# Fitting a helical minibinder to a DUF1311 protein

A protein surface that mixes charged, polar and nonpolar groups poses a problem of exchange. Covering a nonpolar patch is favorable, but each polar group that loses its water needs a new partner, and one fold must hold all the partners in place at once. Here the surface belongs to a DUF1311 domain-containing protein from Hyphomicrobiales, possibly one domain of the full protein, and the binder is a helical miniprotein of 93 residues.

Target sequence: MRKAIFAITLLASPAFAQDAPLNYDIAKLCEWQNTNNSMDVAECTKLETEAQAAVAELEGKADAKRKEDCTTETRNYSGDSGFASYTVYAGCLKDGPGSL

Starting binder: MEELREALERLYRRAMRIVARATGDEEAAERELASFRESLRRRSPRDVIEEFLERLREIRRAVPDSPDTAQLRMIKQVLKAHLARLEAEEDAA

The predicted pose of the binder on its target:
């Protein structure tokens, strides 16, 4: 169970909550993407900024389940870097979770 | 245009790392990357992006669910952004 597993993690890490807001930071994410995935920093920043601008409209059209599923997908994507991607979240809202 | 080609090569290398991890066949992934580099020199970026998007769908079907499949979504979205920009430039011409 997620809460039971998260409780075990909490014994090792005091600040986690299952519904914590996504941790966005475009500059830090794009530094990580450059270092780990060879993504150009300027291109990453442009794409993240464009996606950020689109989120409000996409969230306005999405129902609560879509937003919840896409928050989960975005959190899973961010597991190694610690930073969420607006591009991942916006794309998920638009095209659906698990879609490629 | 040279900047775009460099970006496409980086993204394809990332996709080929995913393929190599999933298949265990690094040599095949290296050969495919080399073939992509050759294609990129000879073909329009738009055609190359469209084929890359189709290749991503093939890779997604062949790779088990993992953190790597989330990375394929990132690559797809970067490619779609480039394609949309190229189409906008054509429409403005």

All structures and outcomes below come from computer prediction rather than measurement, and real binding may differ. Each candidate is made from, and compared with, the best design so far, called the template. The first template is the starting binder, which has no reliably predicted position on the target.

## 1. A70->D

With A70->D in the binder's fourth helix, the modelled interface deteriorates. A methyl group that favors helix gives way to a carboxylate that is costly to bury. Neither design docks convincingly, however, so no contact can be blamed, and alanine stays.

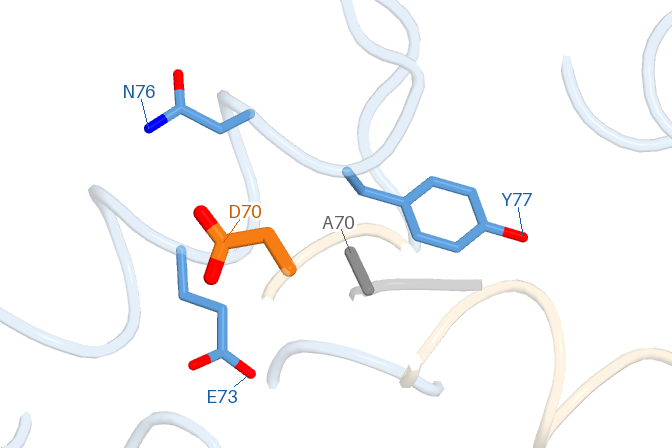
A70->D near target E73, N76 and Y77, with the old side chain in gray, the new one in orange and target residues in blue. The close-ups each come from a single predicted structure, whose polar contacts are dashed; a bond that most other predictions lack is treated as absent in the text.

## 2. R85->A

R85->A, also in helix 4, leaves the modelled interface about the same. Removing this long, positive side chain does nothing evident to settle the binder on the target, and the template keeps its arginine.

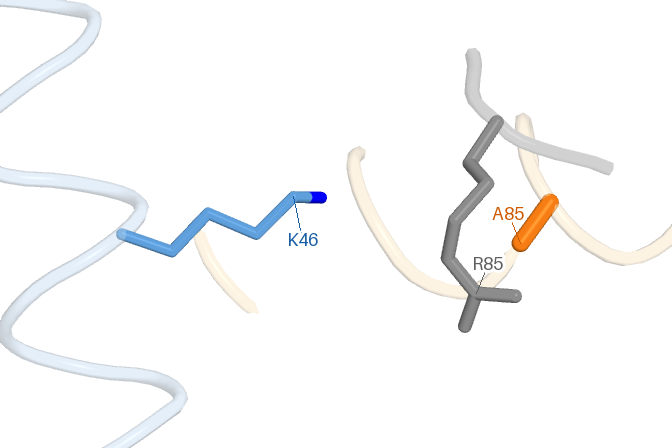
R85->A, shown with target K46.

## 3. K76->M

The modelled interface deteriorates on making K76->M in helix 4. Methionine has much of lysine's length and flexibility but lacks its charge. With the binder's placement still uncertain, the contacts offer no explanation, and the mutation is dropped.

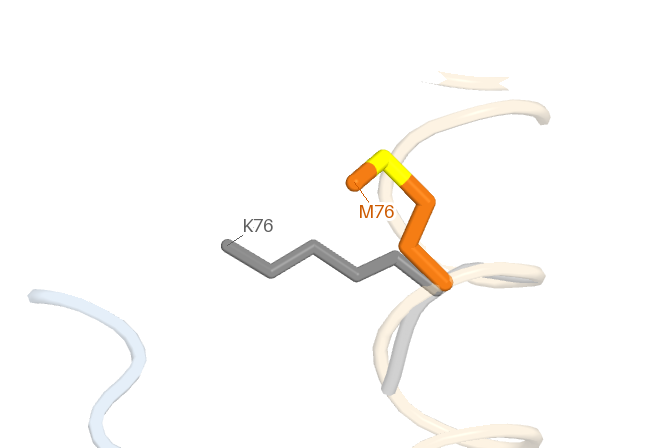
K76->M, with the old binder laid onto the new pose and no target residue near enough to draw.

## 4. R73->S and Q77->S

R73->S and Q77->S together cause the modelled interface to deteriorate. Two long polar side chains, one turn apart on helix 4, shrink to small hydroxyl-bearing ones. Lost reach or a weaker helix could matter, but there is no dependable pose in which to check. Neither serine is kept.

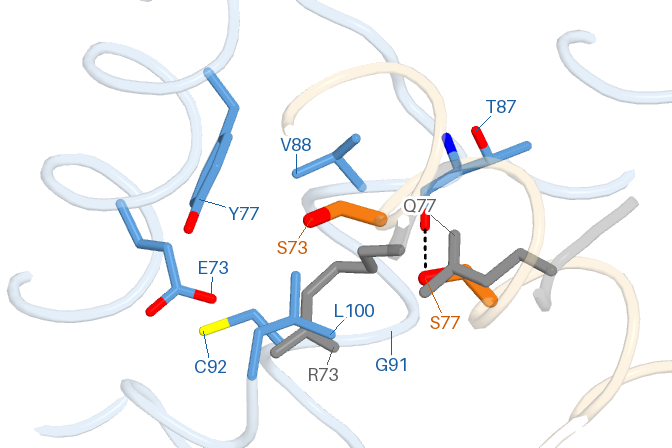
R73->S and Q77->S beside target E73, Y77, T87, V88, G91, C92 and L100.

## 5. R10->W and R17->F

When helix 1 receives R10->W and R17->F, the modelled interface deteriorates. The pair trades positive charges for large rings, which need a complementary surface to cover. No consistent docking emerges, and both arginines remain in the template.

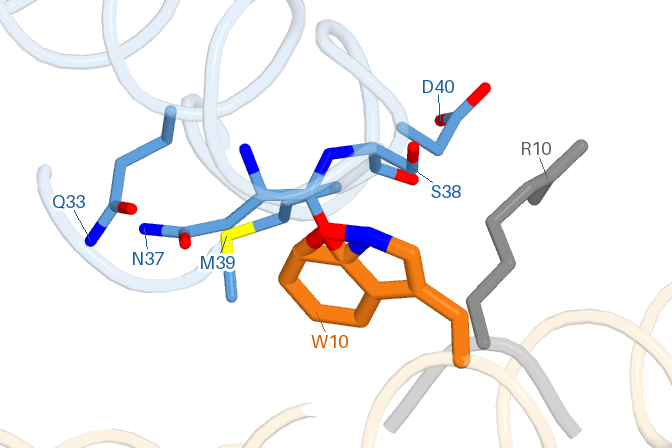
R10->W with target Q33, N37, S38, M39 and D40.

## 6. L72->V and V78->F

Combining L72->V with V78->F makes the modelled interface deteriorate. Both helix 4 positions stay nonpolar, but one shrinks and gains a branch near the backbone while the other grows a ring. The complex is too uncertain to reveal which change of shape matters, and the pair is set aside.

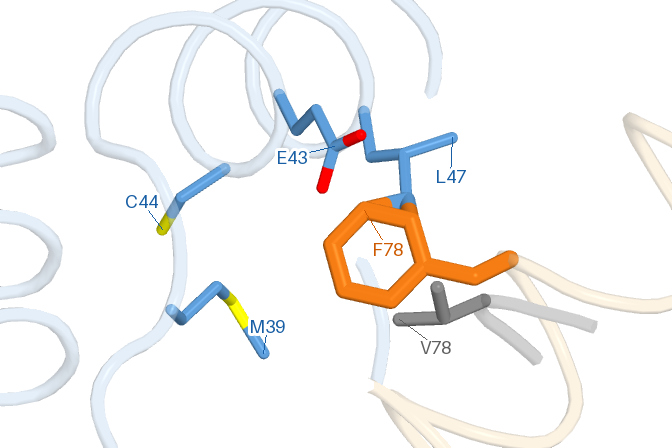
V78->F near target M39, E43, C44 and L47.

## 7. A70->G, R73->Y and K76->I

The mutations are A70->G, R73->Y and K76->I, and the modelled interface deteriorates. Glycine tends to loosen a helix, and the other two substitutions strip positive charge from helix 4. Without a trustworthy pose these effects cannot be separated, and none is carried forward.

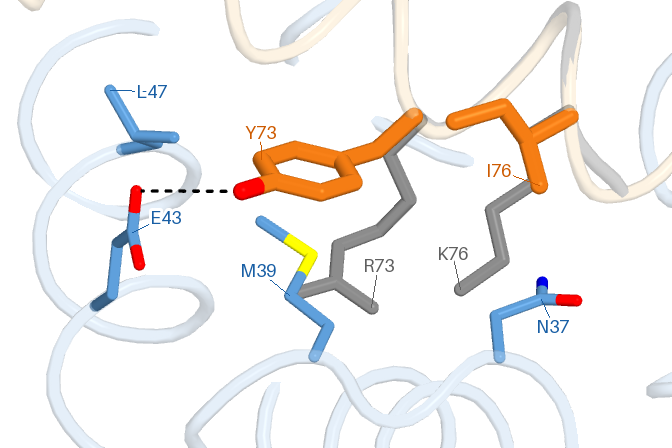
R73->Y and K76->I near target N37, M39, E43 and L47, with the old binder laid onto the new pose.

## 8. R60->K, R73->Q and K76->I

With R60->K in helix 3 and R73->Q and K76->I in helix 4, the modelled interface deteriorates. Position 60 keeps its charge, while positions 73 and 76 become neutral. Losing those charges may be unhelpful against an acidic target, though the unsettled docking cannot confirm it. The template stands.

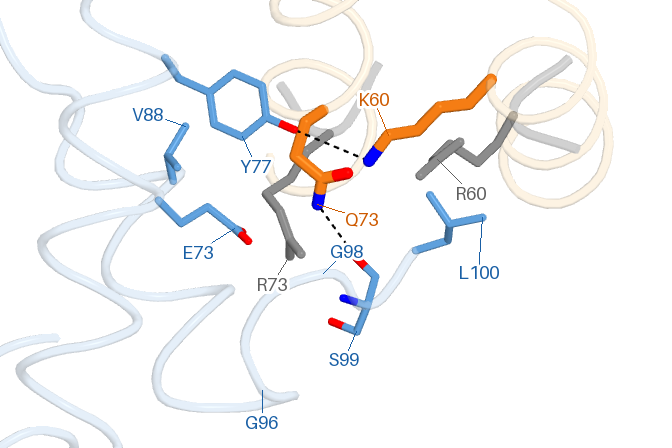
R73->Q and R60->K with target E73, Y77, V88, G96, G98, S99 and L100.

## 9. L72->R, R73->K and Q77->L

L72->R, R73->K and Q77->L, all in helix 4, yield a modelled interface that deteriorates. This candidate adds positive charge overall, so charge alone seems no remedy. The binder again finds no well-defined position, and all three mutations are discarded.

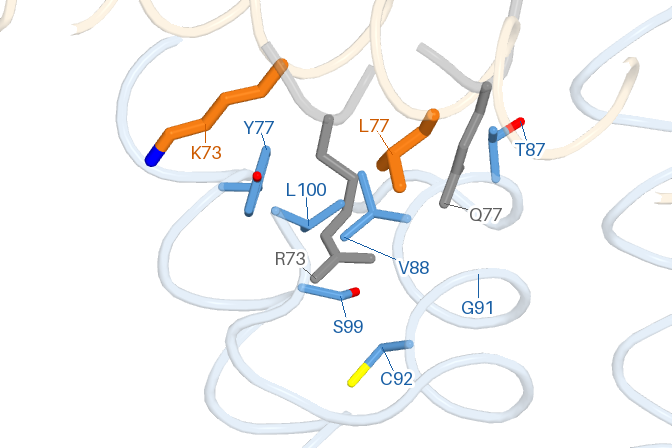
R73->K and Q77->L beside target Y77, T87, V88, G91, C92, S99 and L100.

## 10. E87->L

With E87->L, late in helix 4, the modelled interface improves. The leucine makes no persistent contact with the target, so the contacts do not explain the gain. It may steady the helix, or the loss of a negative charge may ease the approach to an acidic partner.

This candidate becomes the template, and its pose is clear enough to read. Binder L72 and K76 lie against target L100, the last residue of the target chain, and K76 also hydrogen-bonds to its backbone.

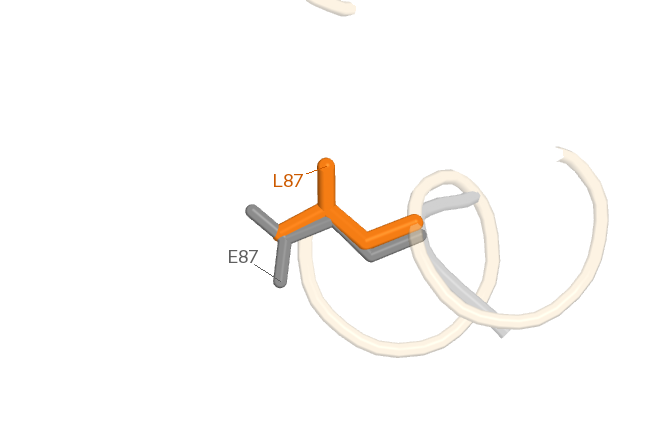
E87->L, with the old binder laid onto the new pose and no target residue within drawing range.

## 11. R57->K and L72->Q

After R57->K in helix 3 and L72->Q in helix 4, the modelled interface deteriorates sharply. In the template, binder R57 only grazes target L100, whereas L72 packs against it. The candidate no longer docks reliably. Replacing a leucine-to-leucine contact with a polar amide is a plausible cause, although the lysine may contribute. Both are rejected.

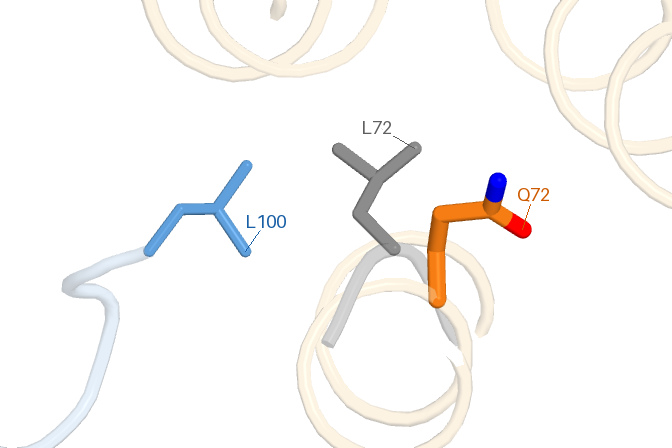
L72->Q and target L100, with the variant laid onto the earlier design's pose.

## 12. E3->Y, L56->H and K76->N

The modelled interface deteriorates greatly with E3->Y, L56->H and K76->N. Beforehand, binder E3 in helix 1 brushes target S38, and L56 in helix 3 brushes target L100. Binder K76 does more, packing on L100 and bonding to its backbone.

Afterwards the defined pose is gone. Asparagine may be too short to do the lysine's work, and histidine may disturb the packing of the binder's helices, but no mutation is isolated. The template is unchanged.

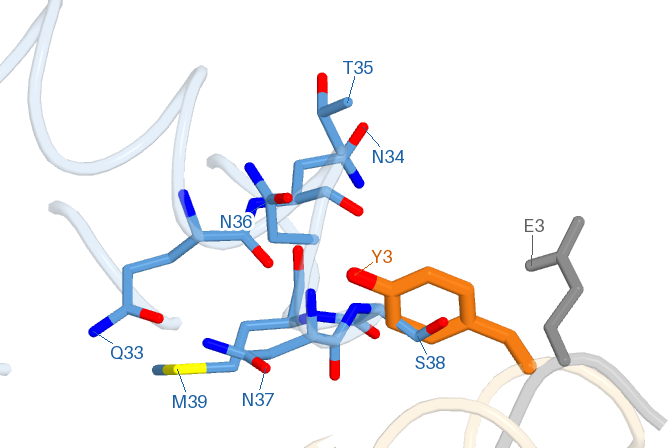
E3->Y near target Q33 through M39, with the variant laid onto the earlier design's pose.

## 13. R14->W

R14->W in helix 1 improves the modelled interface by a large margin. The arginine makes only glancing contact with target W32, while the tryptophan packs on target N37. A broad, rigid indole can cover an amide side chain and also offers an NH for hydrogen bonding.

The pose shifts as well. Binder R73 gives up a hydrogen bond to target S99 and gains a salt bridge with target D95, and binder M74 settles on target T87 and V88. The ring probably helps by seating the whole binder differently, helix 4 included. W14 enters the template.

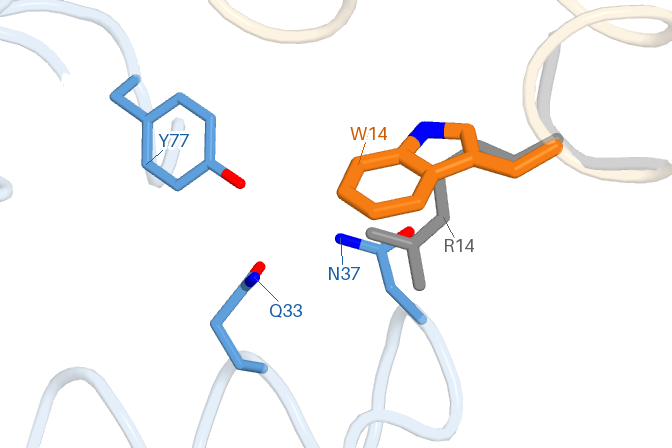
R14->W with target Q33, N37 and Y77, the old binder laid onto the new pose.

## 14. M74->F

Under M74->F in helix 4, the modelled interface is essentially unchanged. Methionine packs on target Y77, T87 and V88. Phenylalanine keeps T87 and V88, leaves Y77, and reaches target Q33, M39 and S85.

Elsewhere, binder R57 packs on target L100 and binder K80 pairs with target D95, but binder R85 comes close to the likewise positive target K46. Gains and costs may cancel. The site evidently has room for a ring, yet the template keeps methionine.

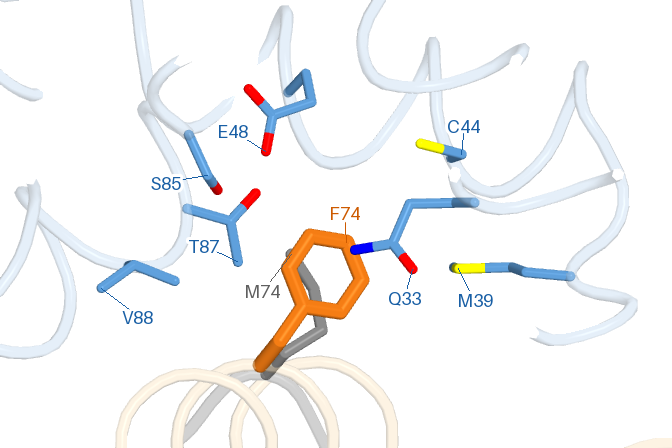
M74->F among target Q33, M39, C44, E48, S85, T87 and V88.

## 15. R73->H

R73->H causes the modelled interface to deteriorate. From the middle of helix 4, the arginine forms salt bridges with target E73 and D95, packs on target V88, G91, C92 and L100, and hydrogen-bonds to the backbone of target G91, G96 and S99. Histidine manages only packing on G98 and L100 and the bond to S99.

Binder M74 also loses target V88, and binder K76 its bond to target L100. New packing by binder W14, R57 and L72 does not compensate. A short, mostly neutral imidazole apparently cannot replace a long side chain with a charged, hydrogen-bonding tip, so arginine stays.

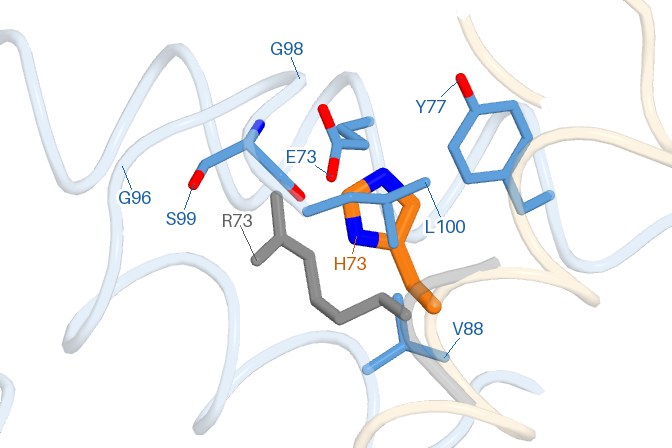
R73->H with target E73, Y77, V88, G96, G98, S99 and L100.

## 16. P67->Q, M74->F and Q77->M

When helix 4 takes P67->Q, M74->F and Q77->M, the modelled interface improves. Where proline has no lasting contact, Q67 packs on target N76 and G79 and hydrogen-bonds to the backbone of target Y77. F74 retains methionine's contacts with target Y77, T87 and V88 and adds Q33, M39 and L47. Binder M77 keeps the glutamine's contact with target T87 and extends to G91, a glycine whose lack of a side chain lets a nonpolar group lie close.

Binder S66 gains a hydrogen bond to target N76, W14 reaches target Q33, and R57 meets target L100, although K76 loses its bond to that residue's backbone. Since M74->F alone is neutral, the benefit presumably needs one or both of the other mutations. All three join the template.

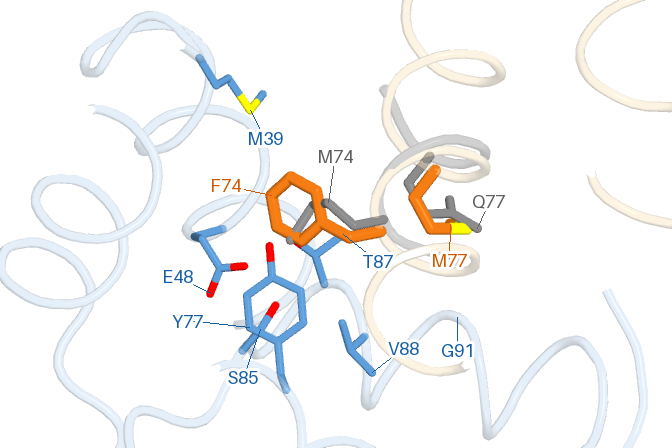
M74->F and Q77->M against target M39, E48, Y77, S85, T87, V88 and G91.

## 17. A70->D and L72->F

The modelled interface deteriorates markedly with A70->D and L72->F in helix 4. Binder A70 fits against target E73 and Y77. The aspartate touches Y77 and V88 but brings its negative charge close to that of E73. F72 packs on target L100, as the leucine does.

Binder F74 picks up target S85, but S66 loses hold of target N76 and R57 of target L100. Charge repulsion is the likeliest reason, consistent with the result of A70->D alone in candidate 1, though the larger ring may share the blame. Neither mutation is retained.

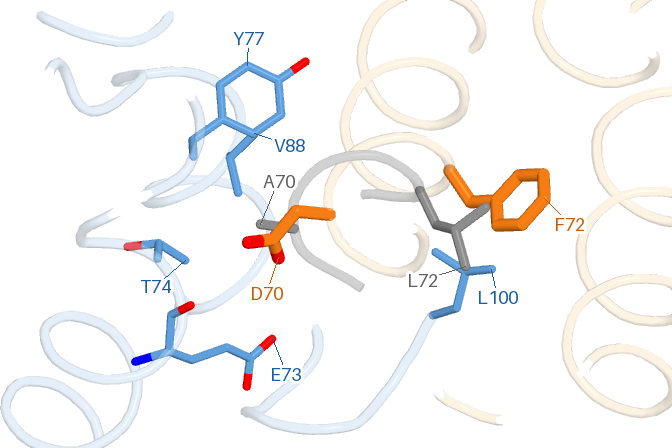
A70->D and L72->F with target E73, T74, Y77, V88 and L100.

## 18. R73->H

R73->H is now made in the template carrying Q67, F74 and M77, and the modelled interface deteriorates steeply. Histidine hydrogen-bonds to target E73 and packs on G91 and C92. It forfeits the arginine's salt bridges with target E73 and D95, its packing on E73, V88 and L100, and its backbone bonds to G96 and S99.

A new bond from binder R60 to the backbone of target G98 is no substitute. Histidine contacts the target's loop in candidate 15 and its helices here, which suggests that it is too short to span both. R73 remains.

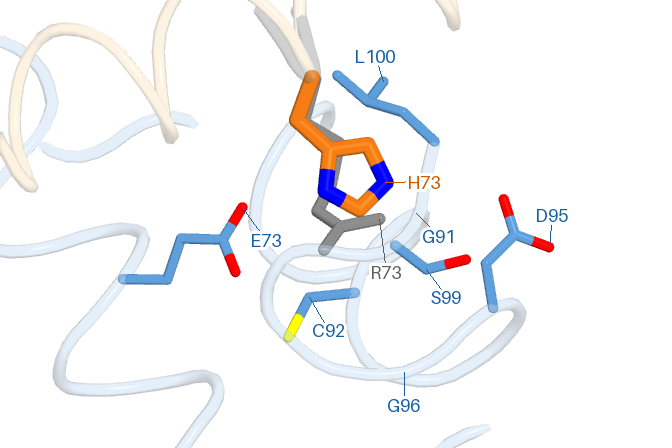
R73->H among target E73, G91, C92, D95, G96, S99 and L100.

## 19. R10->N and S66->P

With R10->N in helix 1 and S66->P at the start of helix 4, the modelled interface improves. Binder R10 packs on target S38 and bonds to its backbone, while asparagine keeps only the packing. Likewise, proline keeps the serine's packing on target N76 without its hydrogen bond. Binder W14 also loses a hydrogen bond to target N37, and R73 its packing on target E73.

The gains lie nearby on helix 4, where binder Q67 and Q71 hydrogen-bond to target D80 and A70 packs on target N76. Proline is well tolerated at the start of a helix and may stiffen this end in a useful position, but its part cannot be separated from the asparagine's. Both are kept.

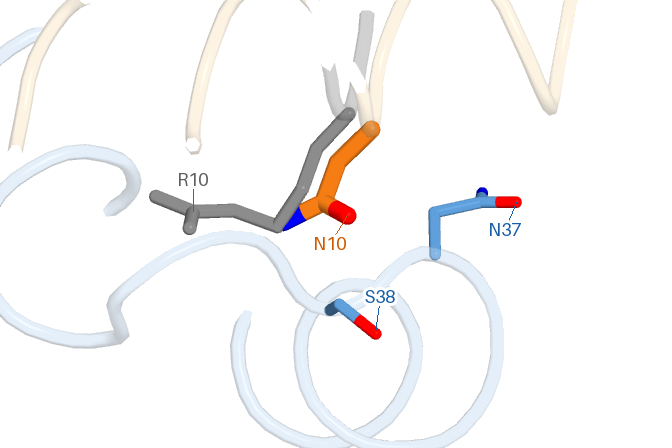
R10->N beside target N37 and S38.

## The resulting design

Candidate 19 is the best overall. It carries R10->N, R14->W, S66->P, P67->Q, M74->F, Q77->M and E87->L, and its modelled interface is confidently predicted and far better than the starting binder's.

Final binder: MEELREALENLYRWAMRIVARATGDEEAAERELASFRESLRRRSPRDVIEEFLERLREIRRAVPDPQDTAQLRFIKMVLKAHLARLLAEEDAA

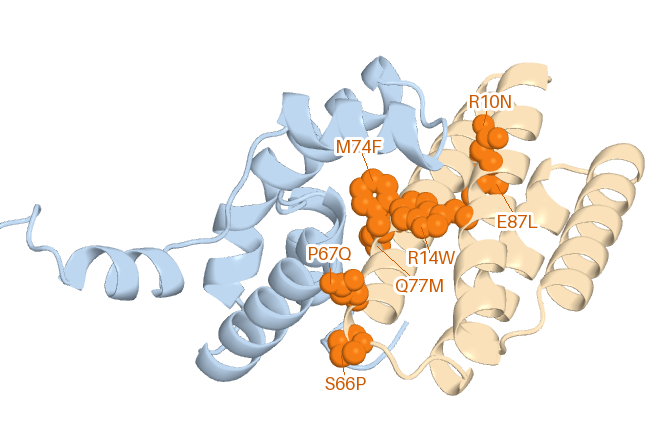
The whole final complex, with the target in pale blue, the binder in pale orange and side chains that differ from the start as orange spheres.

## What the target asks of a binder

The predictions favor an interface carried by helix 4, with arginine at binder position 73. It links target E73 and D95 to the backbone of the loop at G96 and S99. Around it, binder K76 and K80 pair with target D95, and binder H82 hydrogen-bonds to target E43.

Nonpolar side chains suit the neighboring surface: phenylalanine or methionine at binder position 74 over target T87 and V88, methionine at 77 near target G91, and valine at 78 on target M39 and L47. Binder L72 joins R57, R60 and K76 around target L100. At the start of helix 4, the favored arrangement has proline at 66 on target N76, glutamines at 67 and 71 bonding to target D80, and a small, uncharged alanine at 70.

On helix 1, tryptophan at 14 against target Q33 and N37 brings a large predicted gain by itself, and binder R17 bonds to target N36 and N37. Leucine at binder position 87 also helps, apparently indirectly.

The predictions disfavor shortening or neutralizing binder R73 and placing an acid at binder position 70, beside target E73. Every candidate that replaces binder L72 or K76 also fares worse, though mostly in company with other mutations, so both are best left in place.